# Side-chain changes in a minibinder against a DUF4166 protein

The target was a DUF4166 domain-containing protein from Odoribacteraceae. Its binding site was mostly helical, with exposed aromatic and aliphatic side chains among many lysines and arginines.

Target sequence: MASFKNDFGLSGKLGDVIIYQIGNKSYARRTFRANNPKTIKQQEVRARFLVAIRFYQKLKETSLRRILKVSAQGNSFNGYTFYLEKNMKVFCADGRIGDFSQLQFSAGKRQRAFHLRGQIDLEGRVLLQWEKVGGRGFVEDDDRLMVVVLHEGRAFCPRMLENTGGVRKDGMASFRIDGWKGETLHLYCLFISPDEKQLSMSQYVRLQGRK

Starting 72-residue minibinder: DEIIEREARALVRFIRDYRADQPELMADPSTQFDALDLLVEVLADFLGFSPERTRQLRARAQRELRKMFAAS

Modelled complex:
């Protein structure tokens, strides 16, 4: 049994290792039933999966839990498996998010923004712009823009901006990122129908940090 | 029980698809079962399953994954 200081907030069961606290010290031991050591490949897979699960635990504390559930309808059976199917490839065993542009937080049949682009000013105000594509007329004009925000240096603190003030027909939205410290931002933009039952696939926008 | 069958199939489908994406990592069947067991425990926790329902989910998921090996 080993003793260590646990600064990552890990407690409970992690694979075949139990972490528990006595006083302000954390301890680790293998479970009684762990009869086969994990191979290097098994450890790699578990490490990647645990990173993805930790990120999901952060997502489910936001309204993204509901967005994932709606996105899963028809194909993935629930929001958790939809999330895994779309995003497992992005997480690395060393705890990093790899390519932020590959993260996907929603799916659905509503139109995406055409030529979506964005910028952020020195005060943390974001301007997003897009063009409306013909063919659907005005059916989806009132779809509301929502944005998932990841800060590059603290990506495991996702935020959902449900009320950007943007509606598809406006072709633009402007909103402030509170607490922005000039770091690069990763935005994932999606539209939701007025009845909240239809979604667009999320679209990635990178806002280069200022230093 | 219909929930258990549905969720087990979803996790096994995910394992199959991840194996196709990451063949070097997932080639060994024991790695696939170990990964499945982890995902089952996490899903059961999210769903608030009792220990008995968690065992049922694990057993069903393991059975479904074994079928893929017997069919090939």
């Amino acid at each position: 049994m080993a003793s260590f200081k646990n600064d990552f907030g890990l407690s409970g069961k992690l694979g075949d290792v139990i972490i528990y606290q006595i006083g302000n010290k954390s301890y680790a031991r293998r479970t009684f039933r762990a009869n086969n050591p994990k191979t290097i490949k098994q450890q790699e897979v578990r490490a990647r999966f645990l990173v993805a699960i930790r990120f999901y635990q952060k997502l489910k504390e936001t309204s993204l839990r509901r967005i994932l559930k709606v996105s899963a309808q028809g194909n993935s059976f629930n929001g958790y498996t939809f999330y895994l199917e779309k995003n497992m490839k992005v997480f690395c065993a060393d705890g990093r998010i790899g390519d932020f542009s590959q993260l996907q937080f929603s799916a659905g049949k509503r139109q995406r923004a055409f030529h979506l682009r964005g910028q952020i000013d020195l005060e943390g105000r974001v301007l997003l712009q897009w063009e409306k594509v013909g063919g659907r007329g005005f059916v989806e004009d009132d779809d509301r823009l929502m944005v998932v925000v990841l800060h590059e240096g603290r990506a495991f603190c996702p935020r959902m901006l449900e009320n950007t003030g943007g509606v598809r027909k406006d072709g633009m939205a402007s909103f402030r990122i509170d607490g922005w410290k000039g770091e690069t931002l990763h935005l994932y933009c999606l539209f939701i129908s007025p009845d909240e039952k239809q979604l667009s696939m999320s679209q990635y926008v990178r806002l280069q940090g200022r230093k | 029980d219909e929930i258990i069958e549905r969720e087990a199939r979803a996790l096994v489908r995910f394992i199959r698809d991840y194996r196709a994406d990451q063949p070097e990592l997932m080639a060994d069947p024991s790695t696939q079962f170990d990964a499945l067991d982890l995902l089952v425990e996490v899903l059961a926790d999210f769903l608030g399953f009792s220990p008995e329902r968690t065992r049922q989910l694990r057993a069903r998921a393991q059975r479904e994954l074994r079928k893929m090996f017997a069919a090939s």

All structures and outcomes here came from computation, and none was measured. Each round changed the parent, meaning the best design up to that point.

## Round 1: S30N and T31Y

In binder helix 2, Ser30 hydrogen-bonded to target Gln42, and Thr31 lay against target Gln42 and Val45. Predicted binding with S30N and T31Y worsened sharply. No reliable pose emerged. Tyrosine may have been too bulky, but neither change was tested alone.

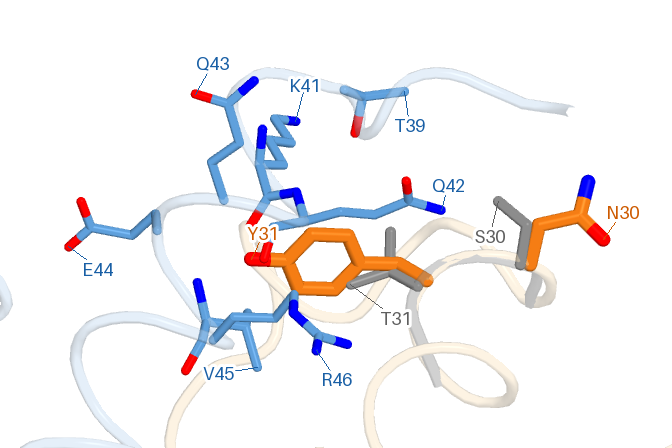
S30N and T31Y are overlaid on the parent's pose near target Gln42 and Val45, with old side chains gray, new ones orange and target residues blue. The close-ups each come from a single predicted structure, whose polar contacts are dashed; the description keeps to bonds found in a majority of the models.

## Round 2: L43Q

Leu43, in binder helix 2, rested on target Tyr80. The L43Q mutant was expected to bind far less avidly than the parent. Glutamine still reached that ring, but its polar amide was probably a poor substitute for leucine's hydrocarbon surface.

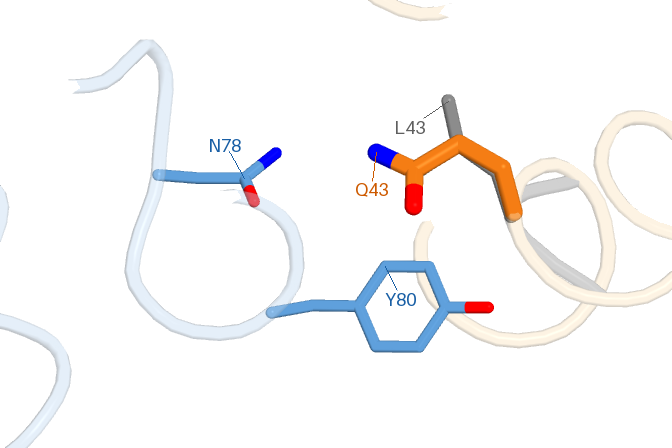
L43Q is shown beside target Asn78 and Tyr80.

## Round 3: M26L

The binder's loop residue Met26 touched target Val45. Following M26L, the modelled complex was much less stable. The binder could not be placed with confidence; perhaps branched leucine fitted poorly where flexible methionine had lain.

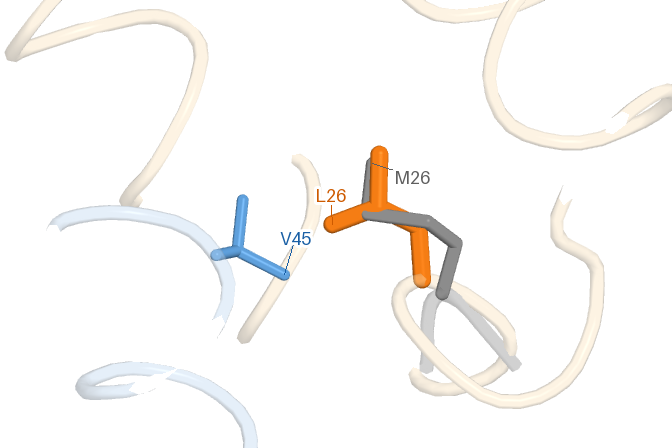
M26L is overlaid on the parent's pose near target Val45.

## Round 4: Y18R

Tyr18, in binder helix 1, leaned on target Phe49 and Met88. With Y18R, the binder was predicted to hold the target far less firmly. Its pose was uncertain, but losing an aromatic ring and adding positive charge near target Arg48 could both have hurt.

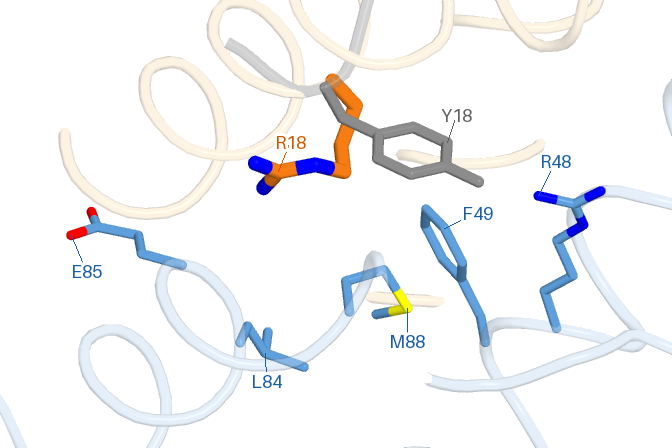
Y18R is overlaid on the parent's pose near target Arg48, Phe49 and Met88.

## Round 5: D28E

Asp28, in the binder's loop, had no consistent target contact. Computed binding with D28E improved greatly, and this variant became the parent. Glu28 also lacked a steady partner, although binder Tyr18 gained a hydrogen bond to target Arg48. The local contacts did not explain so large a gain.

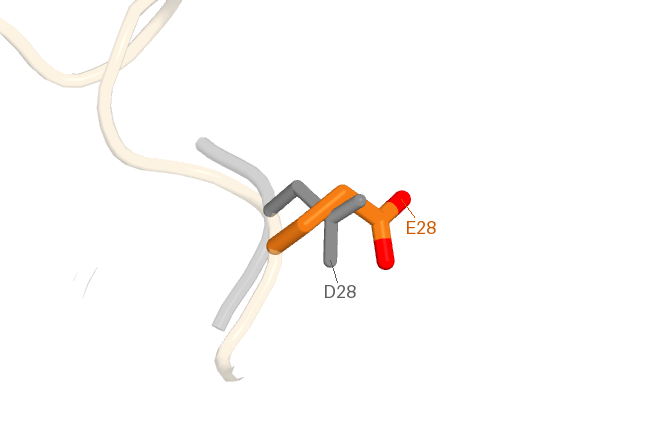
D28E is shown with no target residue close enough to draw.

## Round 6: F14I

Phe14, in binder helix 1, contacted target Phe49, Leu84, Glu85 and Met88. The F14I mutant was expected to bind more avidly, and it was carried forward.

Isoleucine exchanged target Met88 for Thr81 as the pose shifted. Binder Gln22 and Leu25 reached target Arg48, though some packing elsewhere was lost and binder Asp17 approached the like-charged target Glu85. The smaller side chain may have let the binder settle better overall.

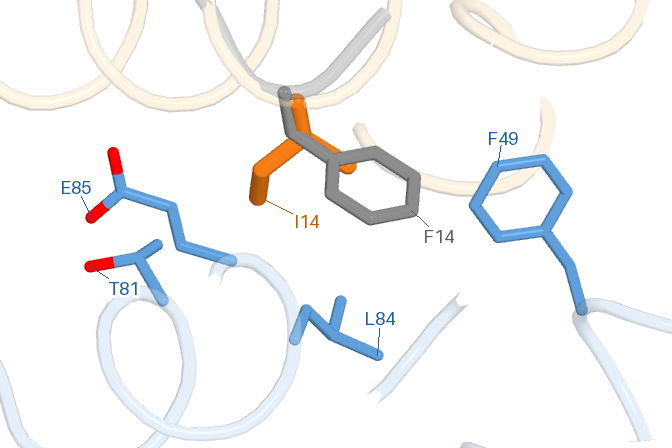
F14I is shown among target Phe49, Thr81, Leu84 and Glu85.

## Round 7: D34T and D37F

In binder helix 2, Asp34 formed salt bridges with target Lys38 and Arg46, while Asp37 had no steady partner. Following D34T and D37F, the predicted complex was far less stable. The pose moved, Thr34 touched only target Gln42, and Phe37 made no lasting contact. The lost salt bridges were a plausible cause, though D37F may have contributed.

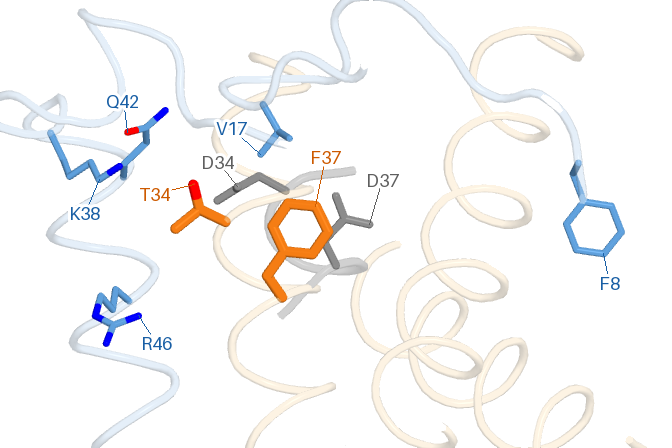
D34T and D37F are shown with target Lys38, Gln42 and Arg46.

## Round 8: F33M

Phe33, in binder helix 2, did not consistently touch the target. With F33M, the modelled binder held on about as firmly, so the parent stayed. Methionine likewise found no partner, suggesting that this position contributed little.

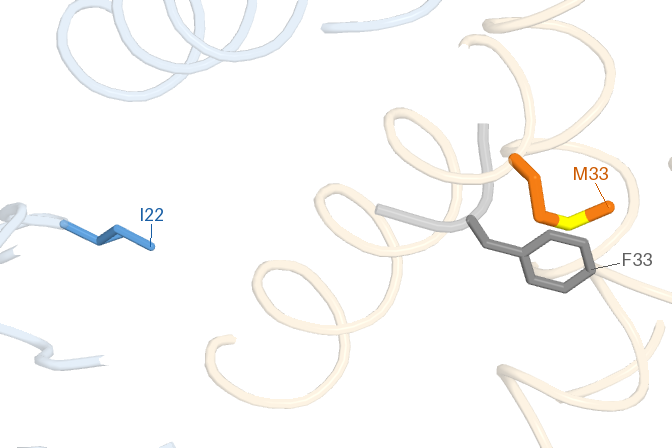
F33M is shown near target Ile22.

## Round 9: E7G and F46E

Glu7, in binder helix 1, hydrogen-bonded to target Asn78; Phe46, in helix 2, lay against target Tyr56 and Tyr80. Predicted binding with E7G and F46E improved, and both entered the parent.

Gly7 only grazed target Phe77. Glu46 kept both tyrosine contacts, hydrogen-bonded to target Tyr56 and formed salt bridges with target Lys60 and Arg65. In the shifted pose, binder Leu39 gained a backbone hydrogen bond to target Tyr80, and binder Asp17 no longer crowded target Glu85. Better charge pairing or the repositioning could have helped, but neither change was isolated.

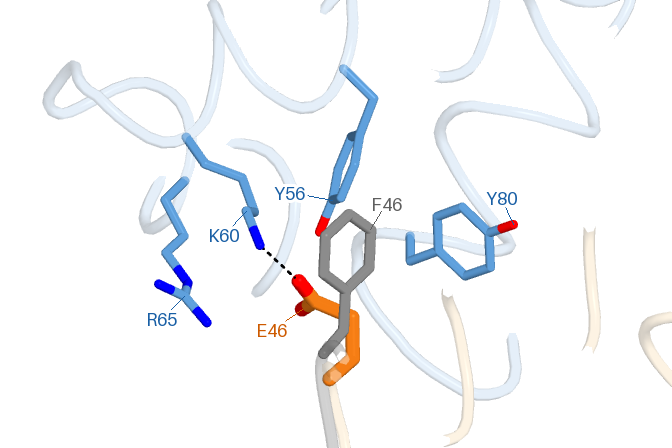
F46E is shown among target Tyr56, Lys60, Arg65 and Tyr80.

## Round 10: Y18F and F69I

Binder Tyr18 hydrogen-bonded to target Arg48 and touched target Phe49, Met88 and Lys89; Phe69, in binder helix 3, had no regular contact. The double mutant was expected to bind much like the parent, which was retained. Phe18 lay against target Val45, Arg48, Phe49 and Met88, while Ile69 remained unengaged. The ring at 18 seemed to matter more than its hydroxyl.

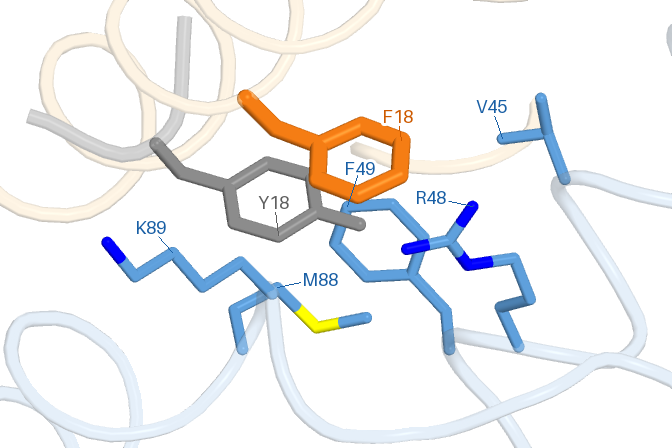
Y18F is shown with target Val45, Arg48, Phe49 and Met88.

## Round 11: D21E

Asp21, in binder helix 1, touched target Lys89. Following D21E, the computed complex was about equally stable, and the change was dropped. Glutamate kept the same charge and contact, so its extra length apparently added little.

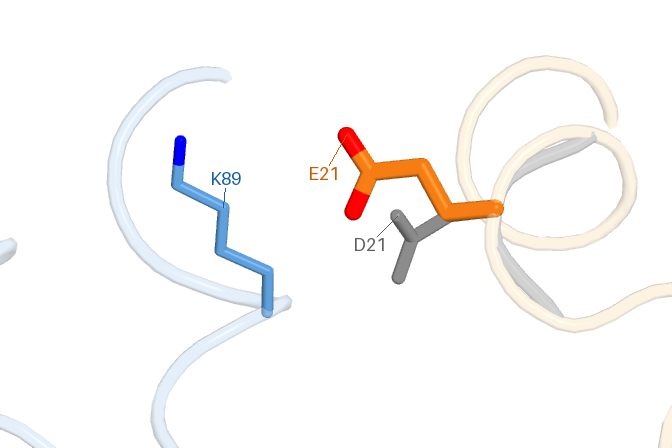
D21E is shown beside target Lys89.

## Round 12: Q22E

The binder's loop residue Gln22 now only brushed target Arg48. With Q22E, the predicted hold was about as firm, leaving the parent unchanged. Glu22 formed a salt bridge with that arginine, while binder Asp21 lost target Lys89. The cost of pulling water away from the charges may have offset their attraction.

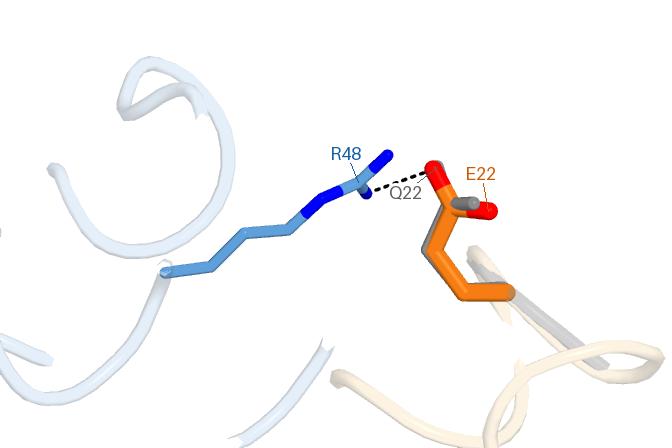
Q22E is shown beside target Arg48.

## Round 13: I3Y

Ile3, in binder helix 1, rested on target Phe77. Modelled binding with I3Y held roughly level, and the parent stayed. Tyrosine met the same ring, suggesting that either side chain covered it adequately.

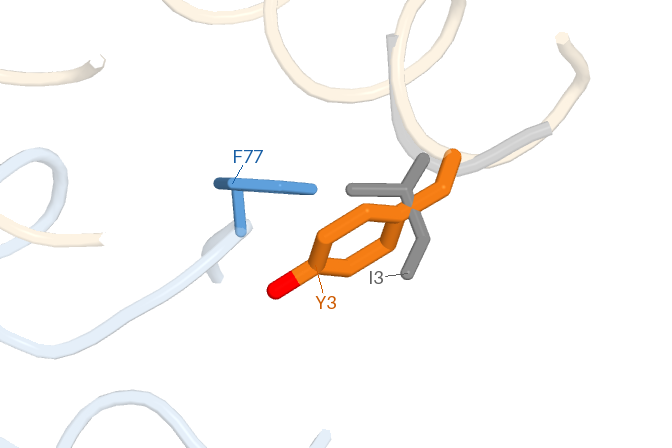
I3Y is shown beside target Phe77.

## Round 14: V42K and E46F

In binder helix 2, Val42 touched target Ile53 and Tyr80, while Glu46 engaged target Tyr56, Lys60, Arg65 and Tyr80. The mutant carrying V42K and E46F was expected to bind about as avidly as the parent and was not adopted.

Lys42 touched only target Ile53, and Phe46 kept the tyrosines without the salt bridges. The binder's loop regained hydrogen bonds to target Arg48 and Lys41, possibly compensating. This result cautioned against crediting round 9 to Glu46 alone.

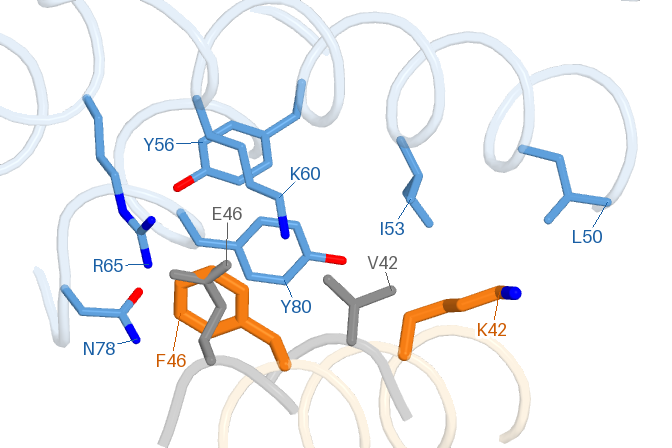
V42K and E46F are shown with target Ile53, Tyr56, Lys60, Arg65 and Tyr80.

## Round 15: L38W

Leu38, in binder helix 2, contacted target Arg46 and Leu50. Following L38W, the predicted complex was similarly stable, so leucine stayed. Tryptophan additionally reached target Tyr20 and Arg29, but that extra surface apparently brought no net benefit.

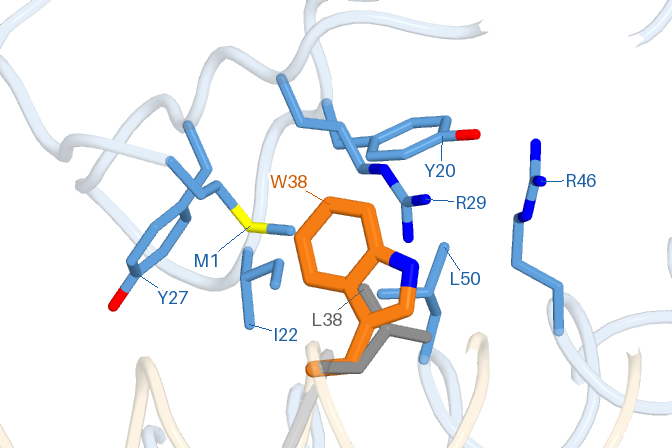
L38W is shown among target Tyr20, Arg29, Arg46 and Leu50.

## Round 16: R66W

Arg66, in binder helix 3, lacked a steady target contact. With R66W, the modelled binder held the target about as firmly, and the parent stood. Tryptophan also found no lasting partner, consistent with this helix lying outside the interface.

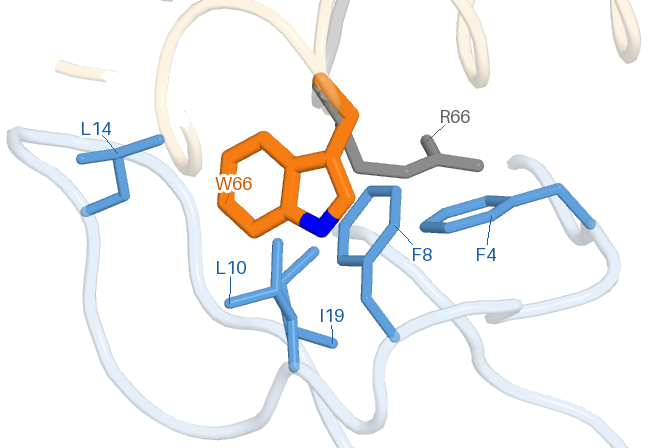
R66W is shown with target Phe4, Phe8 and Leu10.

## Round 17: Y18F and L38I

Binder Tyr18 engaged target Arg48, Phe49, Met88 and Lys89, and binder Leu38 touched target Arg46 and Leu50. Computed binding with Y18F and L38I held about steady, and neither was kept. Phe18 lost the hydrogen bond but packed as in round 10, while Ile38 retained only target Arg46. Both positions seemed to tolerate conservative nonpolar changes.

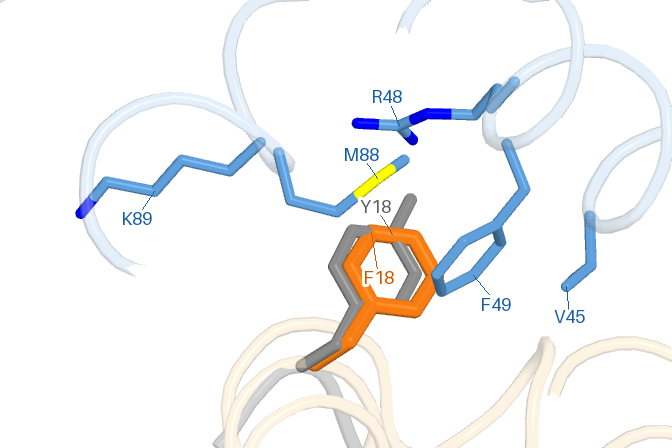
Y18F is shown near target Arg48, Phe49, Met88 and Lys89.

## The resulting design

The best design came from round 9 and carried E7G, F14I, D28E and F46E. It was predicted to bind far better than the start, with a confidently modelled interface.

Final sequence: DEIIERGARALVRIIRDYRADQPELMAEPSTQFDALDLLVEVLADELGFSPERTRQLRARAQRELRKMFAAS

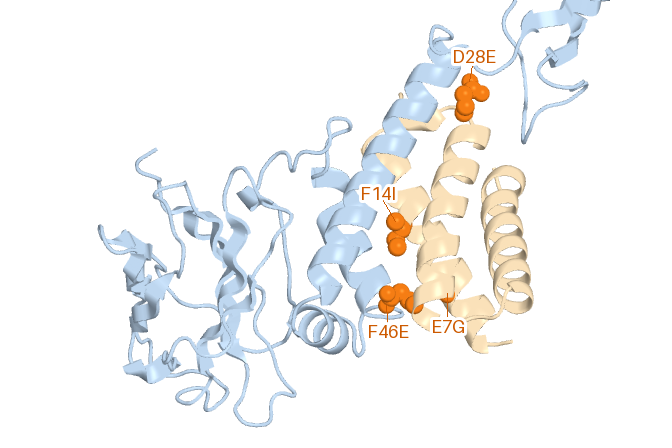
The final complex is shown with the target pale blue, the binder pale orange and side chains that differ from the start as orange spheres.

## What this target wants from a binder

The predictions favored a nonpolar face on binder helices 1 and 2, covering target Phe49, Phe77, Tyr80, Leu84 and Met88. On the binder, that meant isoleucine over phenylalanine at 14, an aromatic ring at 18 and leucine at 43, alongside packing from Leu39. In the loop, they preferred methionine at 26 and, for unclear reasons, glutamate at 28.

Acidic side chains suited the target's basic patches, with binder Asp34 facing target Arg46 and binder Glu46 facing target Lys60 and Arg65. However, Glu46 was favored only as tested together with Gly7, and was replaceable when Lys42 was present.

The predictions argued against glutamine at binder position 43, arginine at 18, leucine at 26, and the pairs S30N with T31Y and D34T with D37F. Extra bulk at 3 or 38, a salt bridge from 22 and the changes in helix 3 offered no clear predicted advantage.